Side-chain replacements in a minibinder for D-aminoacyl-tRNA deacylase

The starting design was a 67-residue minibinder that laid its first strand along a strand of D-aminoacyl-tRNA deacylase from an unclassified Clostridium, while three more strands rested mostly nonpolar side chains on the target. All structures and outcomes here were predicted, not measured.

Target sequence: MKIVLQRVSHASVTVDEKVIGAIGQGFLVLLGVSDTDTEEIADKMVDKLCKLRIFQDDQGKTNLSLADVGGELLVVSQFTLYADCRKGNRPSFIKAGAPELANRLYEYVVERCRTYVDKVEHGEFGADMKVELLNDGPFTLVLDSEEICR

Starting design: RTPEFEIPQDPDGRLLRDPFFPGAVVIMKLPFERDGERYVQVTLVDEDGKLRVVNRPATADSAPLFQ

The predicted pose of the binder on its target:
């Protein structure tokens, strides 16, 4: 499971010129699901991202979590995190989860996030999504379950 | 403000490649300014499937990101 996490002042996702999800301060989460991902892996990844202490306190130190600042989550599916171009110039997605698995674990991740955060917004799986954000920093983290969950 | 997020593509509509990481696919480019200097934060998947985040000084090629 791969995550590109962005600390944002706000973010939104639009489909067919209509905003379908929007947050204020929190994280934009780009989620890639692999063919070997499980609910157990998703649980560990959600626990990790929700416990990150990367918001500034009143002393200017990065000591606060999402919970401490009342931060929100916008979760967007992004299978291109599993792009593989080692064999030629055309990307392959062999390690990406099949659409049924990817959608099921995407929904599972959204619901698991709701056990930590009151407002969890999401995109539409498989839709042509336009994402708007203001990165707060910029501050971008990458999380890979093959590195974190070992 | 950063621009709206879009998956980078080349003129042919293919996923954007990176000149410094052979075999990489660029996921995102975020323009930012620091101390009056222009930078681009690039998020990519390298040829080994590793996610990388790098900050680079802006070049002439990145000028459209700062509109």
């Amino acid at each position: 499971m791969k995550i590109v996490l962005q600390r944002v002042s706000h973010a939104s996702v639009t489909v067919d010129e209509k905003v379908i999800g929007a947050i204020g301060q929190g994280f934009l989460v780009l989620l890639g699901v692999s063919d070997t991902d499980t609910e157990e892996i998703a649980d560990k990844m959600v626990d990790k991202l929700c416990k990150l202490r990367i918001f500034q306190d009143d002393q200017g130190k990065t000591n606060l979590s999402l919970a401490d600042v009342g931060g929100e989550l916008l979760v967007v599916s992004q299978f291109t995190l599993y792009a593989d171009c080692r064999k030629g110039n055309r990307p392959s997605f062999i390690k990406a989860g099949a659409p049924e698995l990817a959608n099921r674990l995407y929904e599972y991740v959204v619901e698991r996030c709701r056990t930590y955060v009151d407002k969890v917004e999401h995109g539409e799986f498989g839709a042509d999504m336009k994402v708007e954000l203001l990165n707060d920093g910029p501050f971008t983290l990458v999380l890979d379950s093959e590195e974190i969950c070992r | 403000r950063t621009p709206e997020f879009e998956i980078p593509q080349d003129p042919d509509g293919r996923l954007l490649r990176d000149p410094f990481f052979p075999g990489a696919v660029v996921i995102m480019k975020l323009p930012f300014e620091r101390d009056g200097e222009r930078y681009v934060q690039v998020t990519l998947v390298d040829e080994d499937g590793k996610l990388r985040v790098v900050n680079r000084p802006a070049t002439a090629d990145s000028a459209p990101l700062f509109q």

The binder's Phe5 shared a backbone hydrogen bond with target Val131, and its Ile27 lay against target Thr80 and Leu81. Its Gln41 hydrogen-bonded to target Thr140, and its Leu51 covered target Lys2, Val4 and Val142. Each variant was made from the working design, the best so far, and compared with it.

With valine in place of Ile27 and methionine in place of Phe32, computed binding went down, and the starting design stayed. The original side chains had met target Thr80, Leu81 and Pro138. The variant could not be placed reliably, so poorer packing there was only a possible cause.

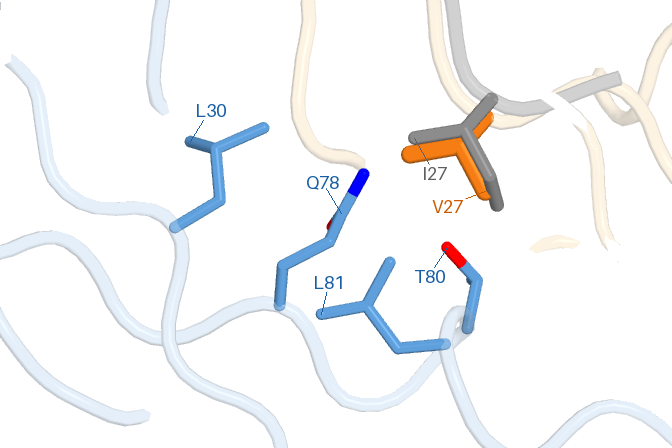
Valine in place of Ile27 near target Thr80 and Leu81, with the old side chain gray, the new one orange and target residues blue. Each close-up shows one of several predicted models, with close polar atoms joined by dashes; the text counts only contacts that most of the models share.

A variant with methionine in place of Pro3 and tryptophan in place of Asp10 was expected to be a much stronger binder and became the working design. Met3 formed a backbone hydrogen bond with target Leu133, which proline had only grazed. Proline lacks a backbone NH, so its removal plausibly extended the strand pairing. Trp10 brushed target Phe79, where aspartate had made no lasting contact, and may also have contributed.

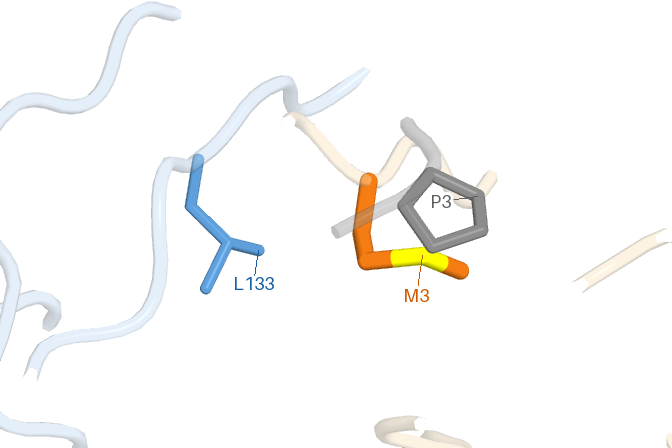
Methionine in place of Pro3, beside target Leu133.

Phenylalanine in place of Met3 and histidine in place of Gln41 left computed binding about level and were not adopted. Phe3 kept the backbone bond to target Leu133, while His41, like glutamine, touched target Pro138 and hydrogen-bonded to Thr140. Both apparently filled the old roles.

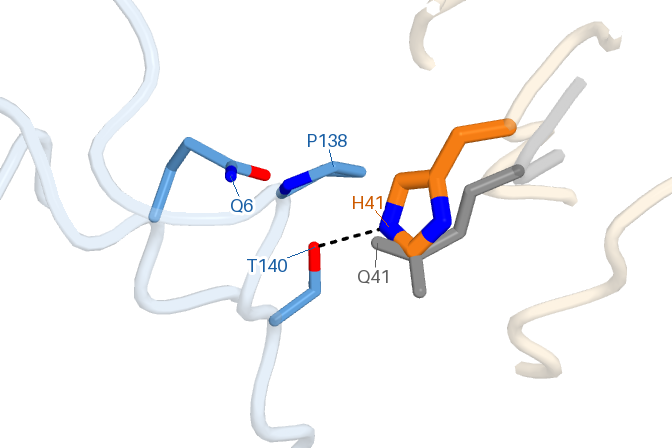
Histidine in place of Gln41, with target Gln6, Pro138 and Thr140.

Alanine in place of Thr2, proline in place of Phe5, tyrosine in place of Ile7 and lysine in place of Pro11 made a variant far inferior by the score. The binder shifted, losing its backbone bonds to target Met129, Val131 and Leu133, and Tyr7 settled against target Phe79, Pro99 and Phe125. A proline within the pairing strand was the likeliest cause, though it was not tested alone.

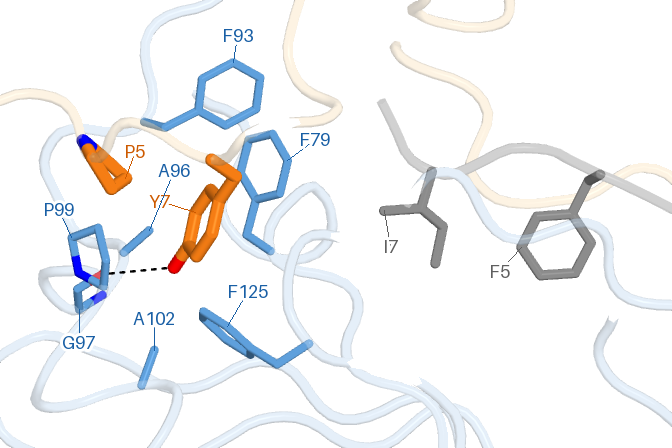
Tyrosine in place of Ile7 and proline in place of Phe5 near target Phe79, Pro99 and Phe125, with the old binder laid onto the new pose.

Phenylalanine in place of Glu4, tyrosine in place of Phe5, arginine in place of Glu6 and glutamate in place of Leu51 were together computed to be strongly unfavorable. No dependable binding arrangement emerged. Leu51 had covered target Val4 and Val142, a nonpolar patch probably ill suited to a charge, but the first-strand replacements could also have been responsible.

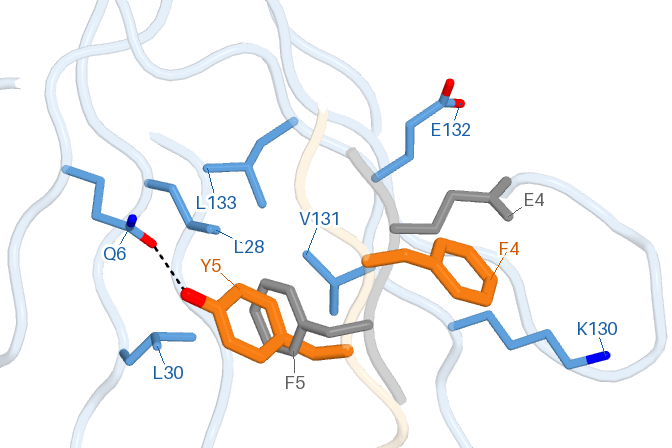
Tyrosine in place of Phe5 and phenylalanine in place of Glu4, along target Lys130 to Leu133.

Tyrosine in place of Phe5, threonine in place of Ile7, glycine in place of Leu15 and valine in place of Ile27 lowered computed binding. The strand pairing survived, but Thr7 lacked isoleucine's contacts with target Val76, Gln78 and Val131. Gly15 no longer reached target Pro91, and Val27 traded target Thr80 for Gln78. A new hydrogen bond from Thr7 to the backbone of target Met129 seemingly did not repay the lost packing.

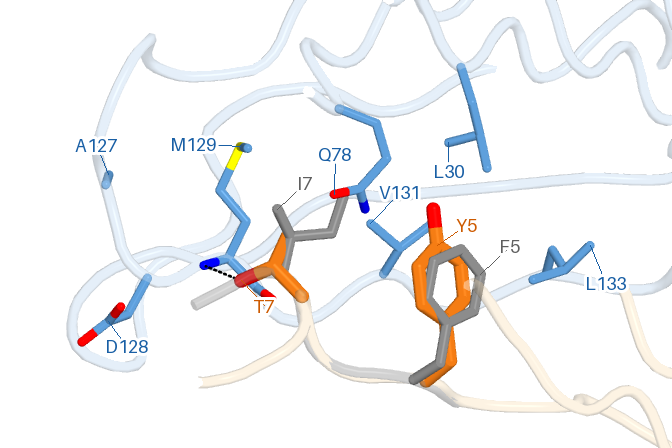
Tyrosine in place of Phe5 and threonine in place of Ile7, near target Met129, Val131 and Leu133.

With methionine in place of Glu6 and alanine in place of Thr43, the design was expected to be a weaker binder. Met6 lay more fully against target Met129 and Lys130, and binder Glu4 gained a salt bridge to that lysine. Ala43, however, scarcely reached target Val4, where threonine had rested, a loss that may have outweighed the gains.

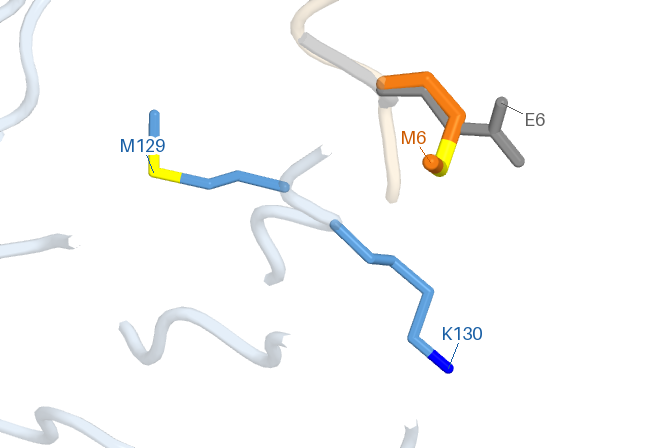
Methionine in place of Glu6, beside target Met129 and Lys130.

Leucine in place of Phe5, glycine in place of Gln9, valine in place of Leu15 and valine in place of Glu47 were jointly computed to be favorable, and all entered the working design. Leu5 kept the backbone bond to target Val131 but lost the ring's packing, and Gly9 kept the bond to target Asp128 while releasing Gly126. Val15 still met target Pro91, and Val47 only skimmed target Arg86. These thinner contacts did not explain the gain.

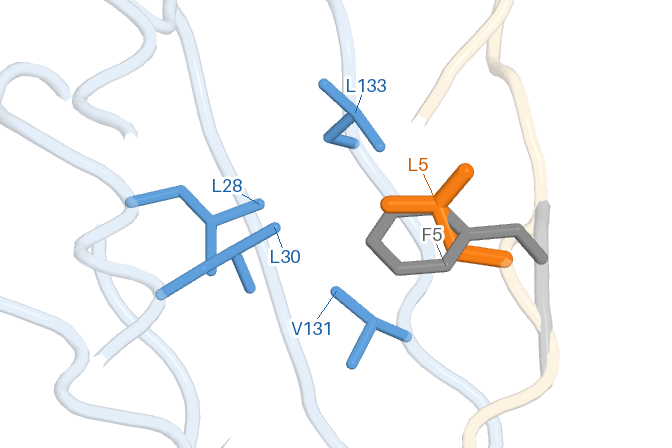
Leucine in place of Phe5, among target Leu28, Leu30, Val131 and Leu133.

Valine in place of Arg1, proline in place of Gly9, tyrosine in place of Val15 and tryptophan in place of Ile27 sent computed binding sharply down. Pro9 lost the backbone bond to target Asp128, as might be expected without an NH. Tyr15 lost target Pro91, and Trp27 held target Leu81 but not Thr80, suggesting that these large rings fitted poorly.

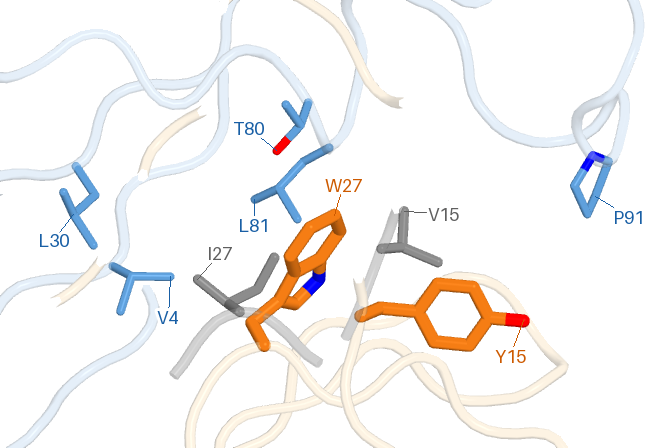
Tryptophan in place of Ile27 and tyrosine in place of Val15, near target Thr80, Leu81 and Pro91.

The variant with serine in place of Arg1 and aspartate in place of Ser62 was superior by the score and became the working design. Position 1 still only grazed target Leu134, and position 62 stayed out of contact, so the effect was probably indirect. Binder Trp10 now rested on target Phe79 and made a backbone bond to Gly126. Binder Val15 gained target Thr80, while binder Pro11 left target Phe79 and Phe93.

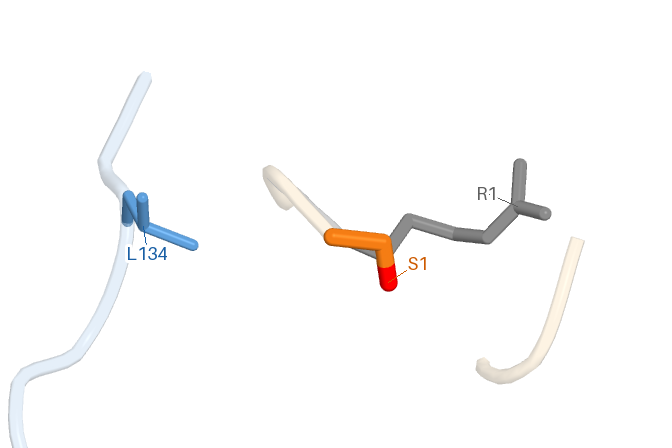
Serine in place of Arg1, beside target Leu134.

Tyrosine in place of Ile7, serine in place of Trp10, valine in place of Gly13 and isoleucine in place of Val45 were expected to give a much weaker binder. Tyr7 lost isoleucine's snug fit and its backbone bond to target Met129, perhaps because the ring was too large. Ser10 gave up target Phe79, Pro99 and Gly126. Val13 made no lasting contact, while Ile45 stayed on target Leu81.

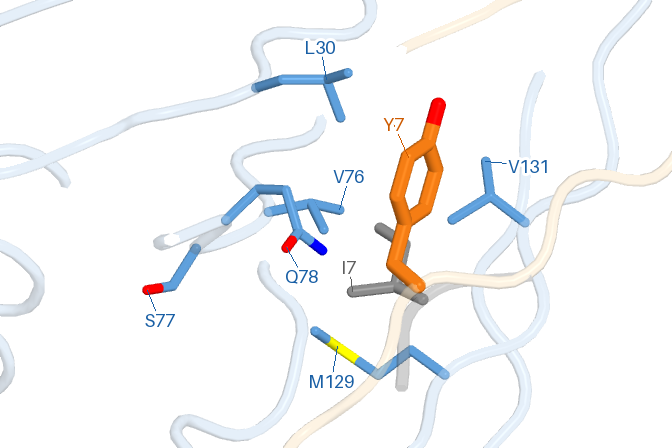
Tyrosine in place of Ile7, near target Val76, Gln78 and Met129.

Asparagine in place of Pro8 and phenylalanine in place of Val47 were computed to be unfavorable as a pair. Asn8 stayed as peripheral as proline, and Phe47 gained contact with target Cys85. Binder Ile7 lost target Gln78, however, and binder Trp10 lost its bond to target Gly126, so the proline may have helped shape this loop.

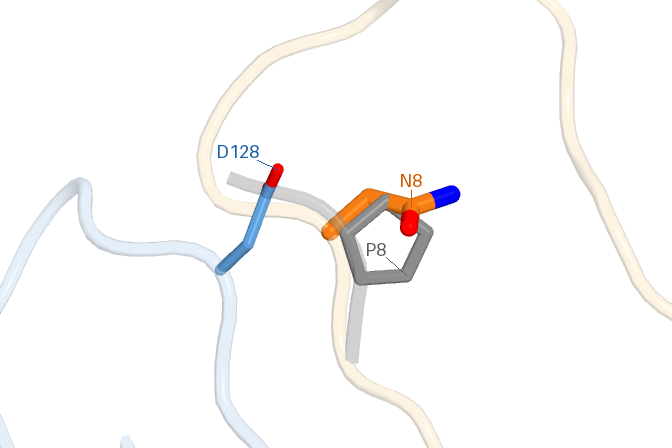
Asparagine in place of Pro8, beside target Asp128.

Serine in place of Thr2 and tyrosine in place of Glu4 gave a variant about equal by the score, and the working design stood. Ser2 added hydrogen bonds to target His10 and Glu132, and Tyr4 leaned on target Glu132 where glutamate had met Lys130. Competition from water may have made the new bonds worth little.

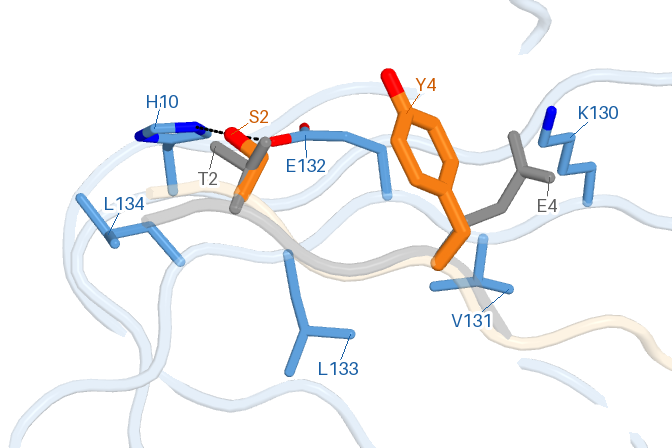
Serine in place of Thr2 and tyrosine in place of Glu4, near target His10, Lys130 and Glu132.

With lysine in place of Leu5, alanine in place of Gly9, valine in place of Gly23 and glutamate in place of Asp48, computed binding fell steeply. Lys5 lost contact with target Leu30 and the backbone bond to Val131, and Ala9 lost the bond to target Asp128. The other two made little or no contact. A charge in the nonpolar site around position 5 was a plausible cause, as was reduced backbone freedom at position 9.

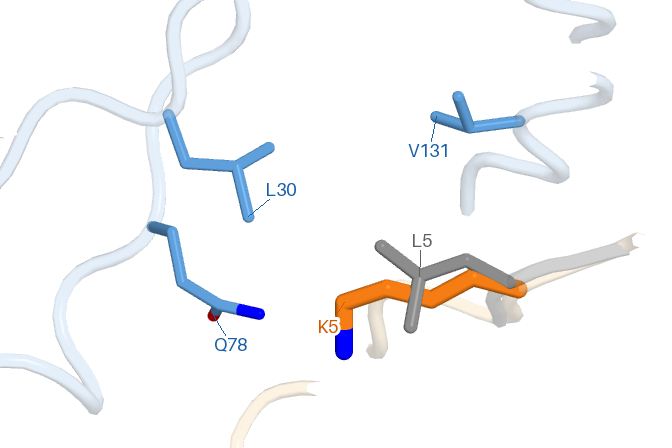
Lysine in place of Leu5, near target Leu30, Gln78 and Val131.

A variant carrying arginine in place of Glu4 and glutamine in place of Gly9 was inferior by the score. Arg4 swapped contact with target Lys130 for a salt bridge to Glu132, and Gln9 added contacts with target Gly126 and Ala127 while keeping its backbone bond. Apart from binder Val15 leaving target Thr80, the contacts offered no explanation.

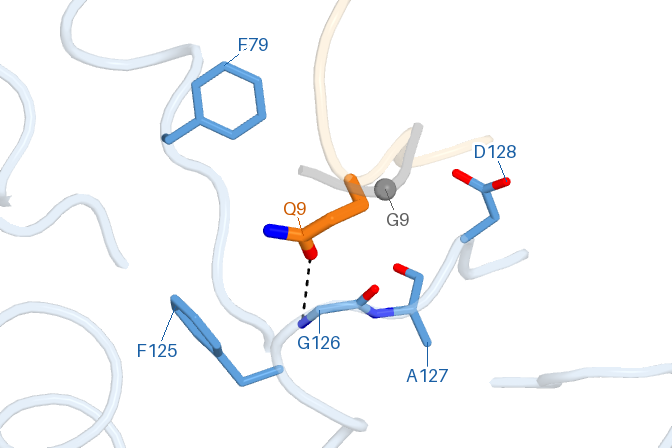
Glutamine in place of Gly9, with target Gly126, Ala127 and Asp128.

Isoleucine in place of Val15 and phenylalanine in place of the binder's Leu30 were expected to make a weaker binder. Phe30 kept target Gln6 and Pro138 and added Leu133 and Asn135, but Ile15 lost target Thr80 and binder Leu51 lost target Lys2. The extra bulk may have disturbed how the binder sat.

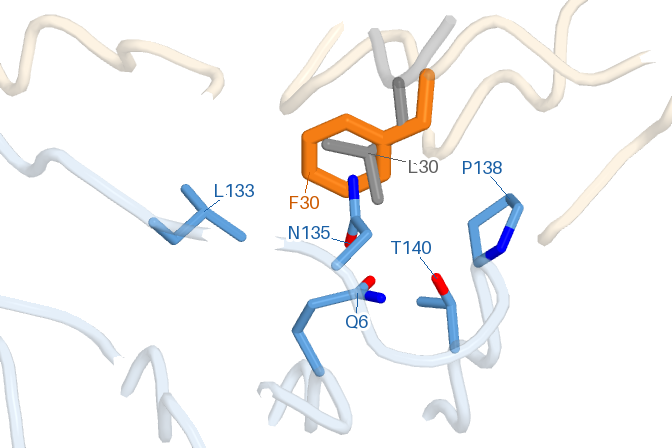
Phenylalanine in place of binder Leu30, among target Gln6, Leu133, Asn135 and Pro138.

Leucine in place of Thr2, phenylalanine in place of Leu5, leucine in place of Ile7 and leucine in place of Phe32 were computed to be highly unfavorable together. Leu2 loosened from target Glu132, and binder Val15 left target Thr80. Yet Phe5 and Leu7 kept their backbone bonds and nonpolar surroundings, and Leu32 still met target Pro138, so the contacts did not account for so large a drop.

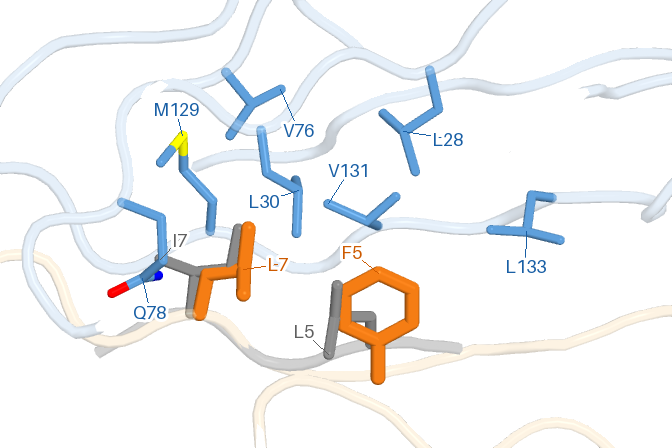
Leucine in place of Ile7 and phenylalanine in place of Leu5, near target Leu28, Val76, Met129 and Val131.

The best design overall carried Ser1, Met3, Leu5, Gly9, Trp10, Val15, Val47 and Asp62, and was expected to be a much stronger binder than the start, with a confidently predicted interface.

Final design: STMELEIPGWPDGRVLRDPFFPGAVVIMKLPFERDGERYVQVTLVDVDGKLRVVNRPATADDAPLFQ

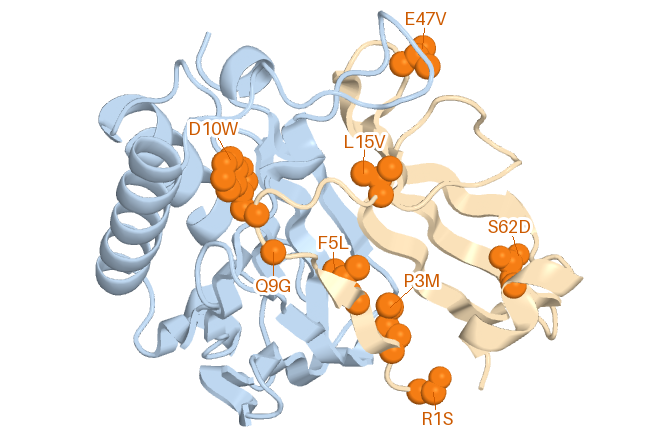
The final complex, with the target pale blue, the binder pale orange and side chains that differ from the start as orange spheres.

The predictions favored a binder whose positions 3, 5 and 7 paired backbone to backbone with target Leu133, Val131 and Met129. Methionine or phenylalanine served at 3, leucine or, in some backgrounds, phenylalanine at 5, and isoleucine at 7. In the following loop they favored Gly9 bonded to target Asp128, Trp10 against target Phe79 and Pro99, and a compact nonpolar residue at 15 against target Pro91. The other strands supplied Ile27 on target Leu81, Leu30 and Phe32 on target Pro138, Thr43 and Leu51 on target Val4, and glutamine or histidine at 41 to hydrogen-bond with target Thr140.

Because replacements always came in groups, these preferences remained inferences. The predictions went against variants with proline at 5 or 9, a charge at 5 or 51, large rings at 7, 15 or 27, or smaller side chains at 7, 10, 27 or 43. An added salt bridge or broader contact was not enough to raise computed binding, whereas every variant that lost a backbone bond to the target was predicted to bind more weakly.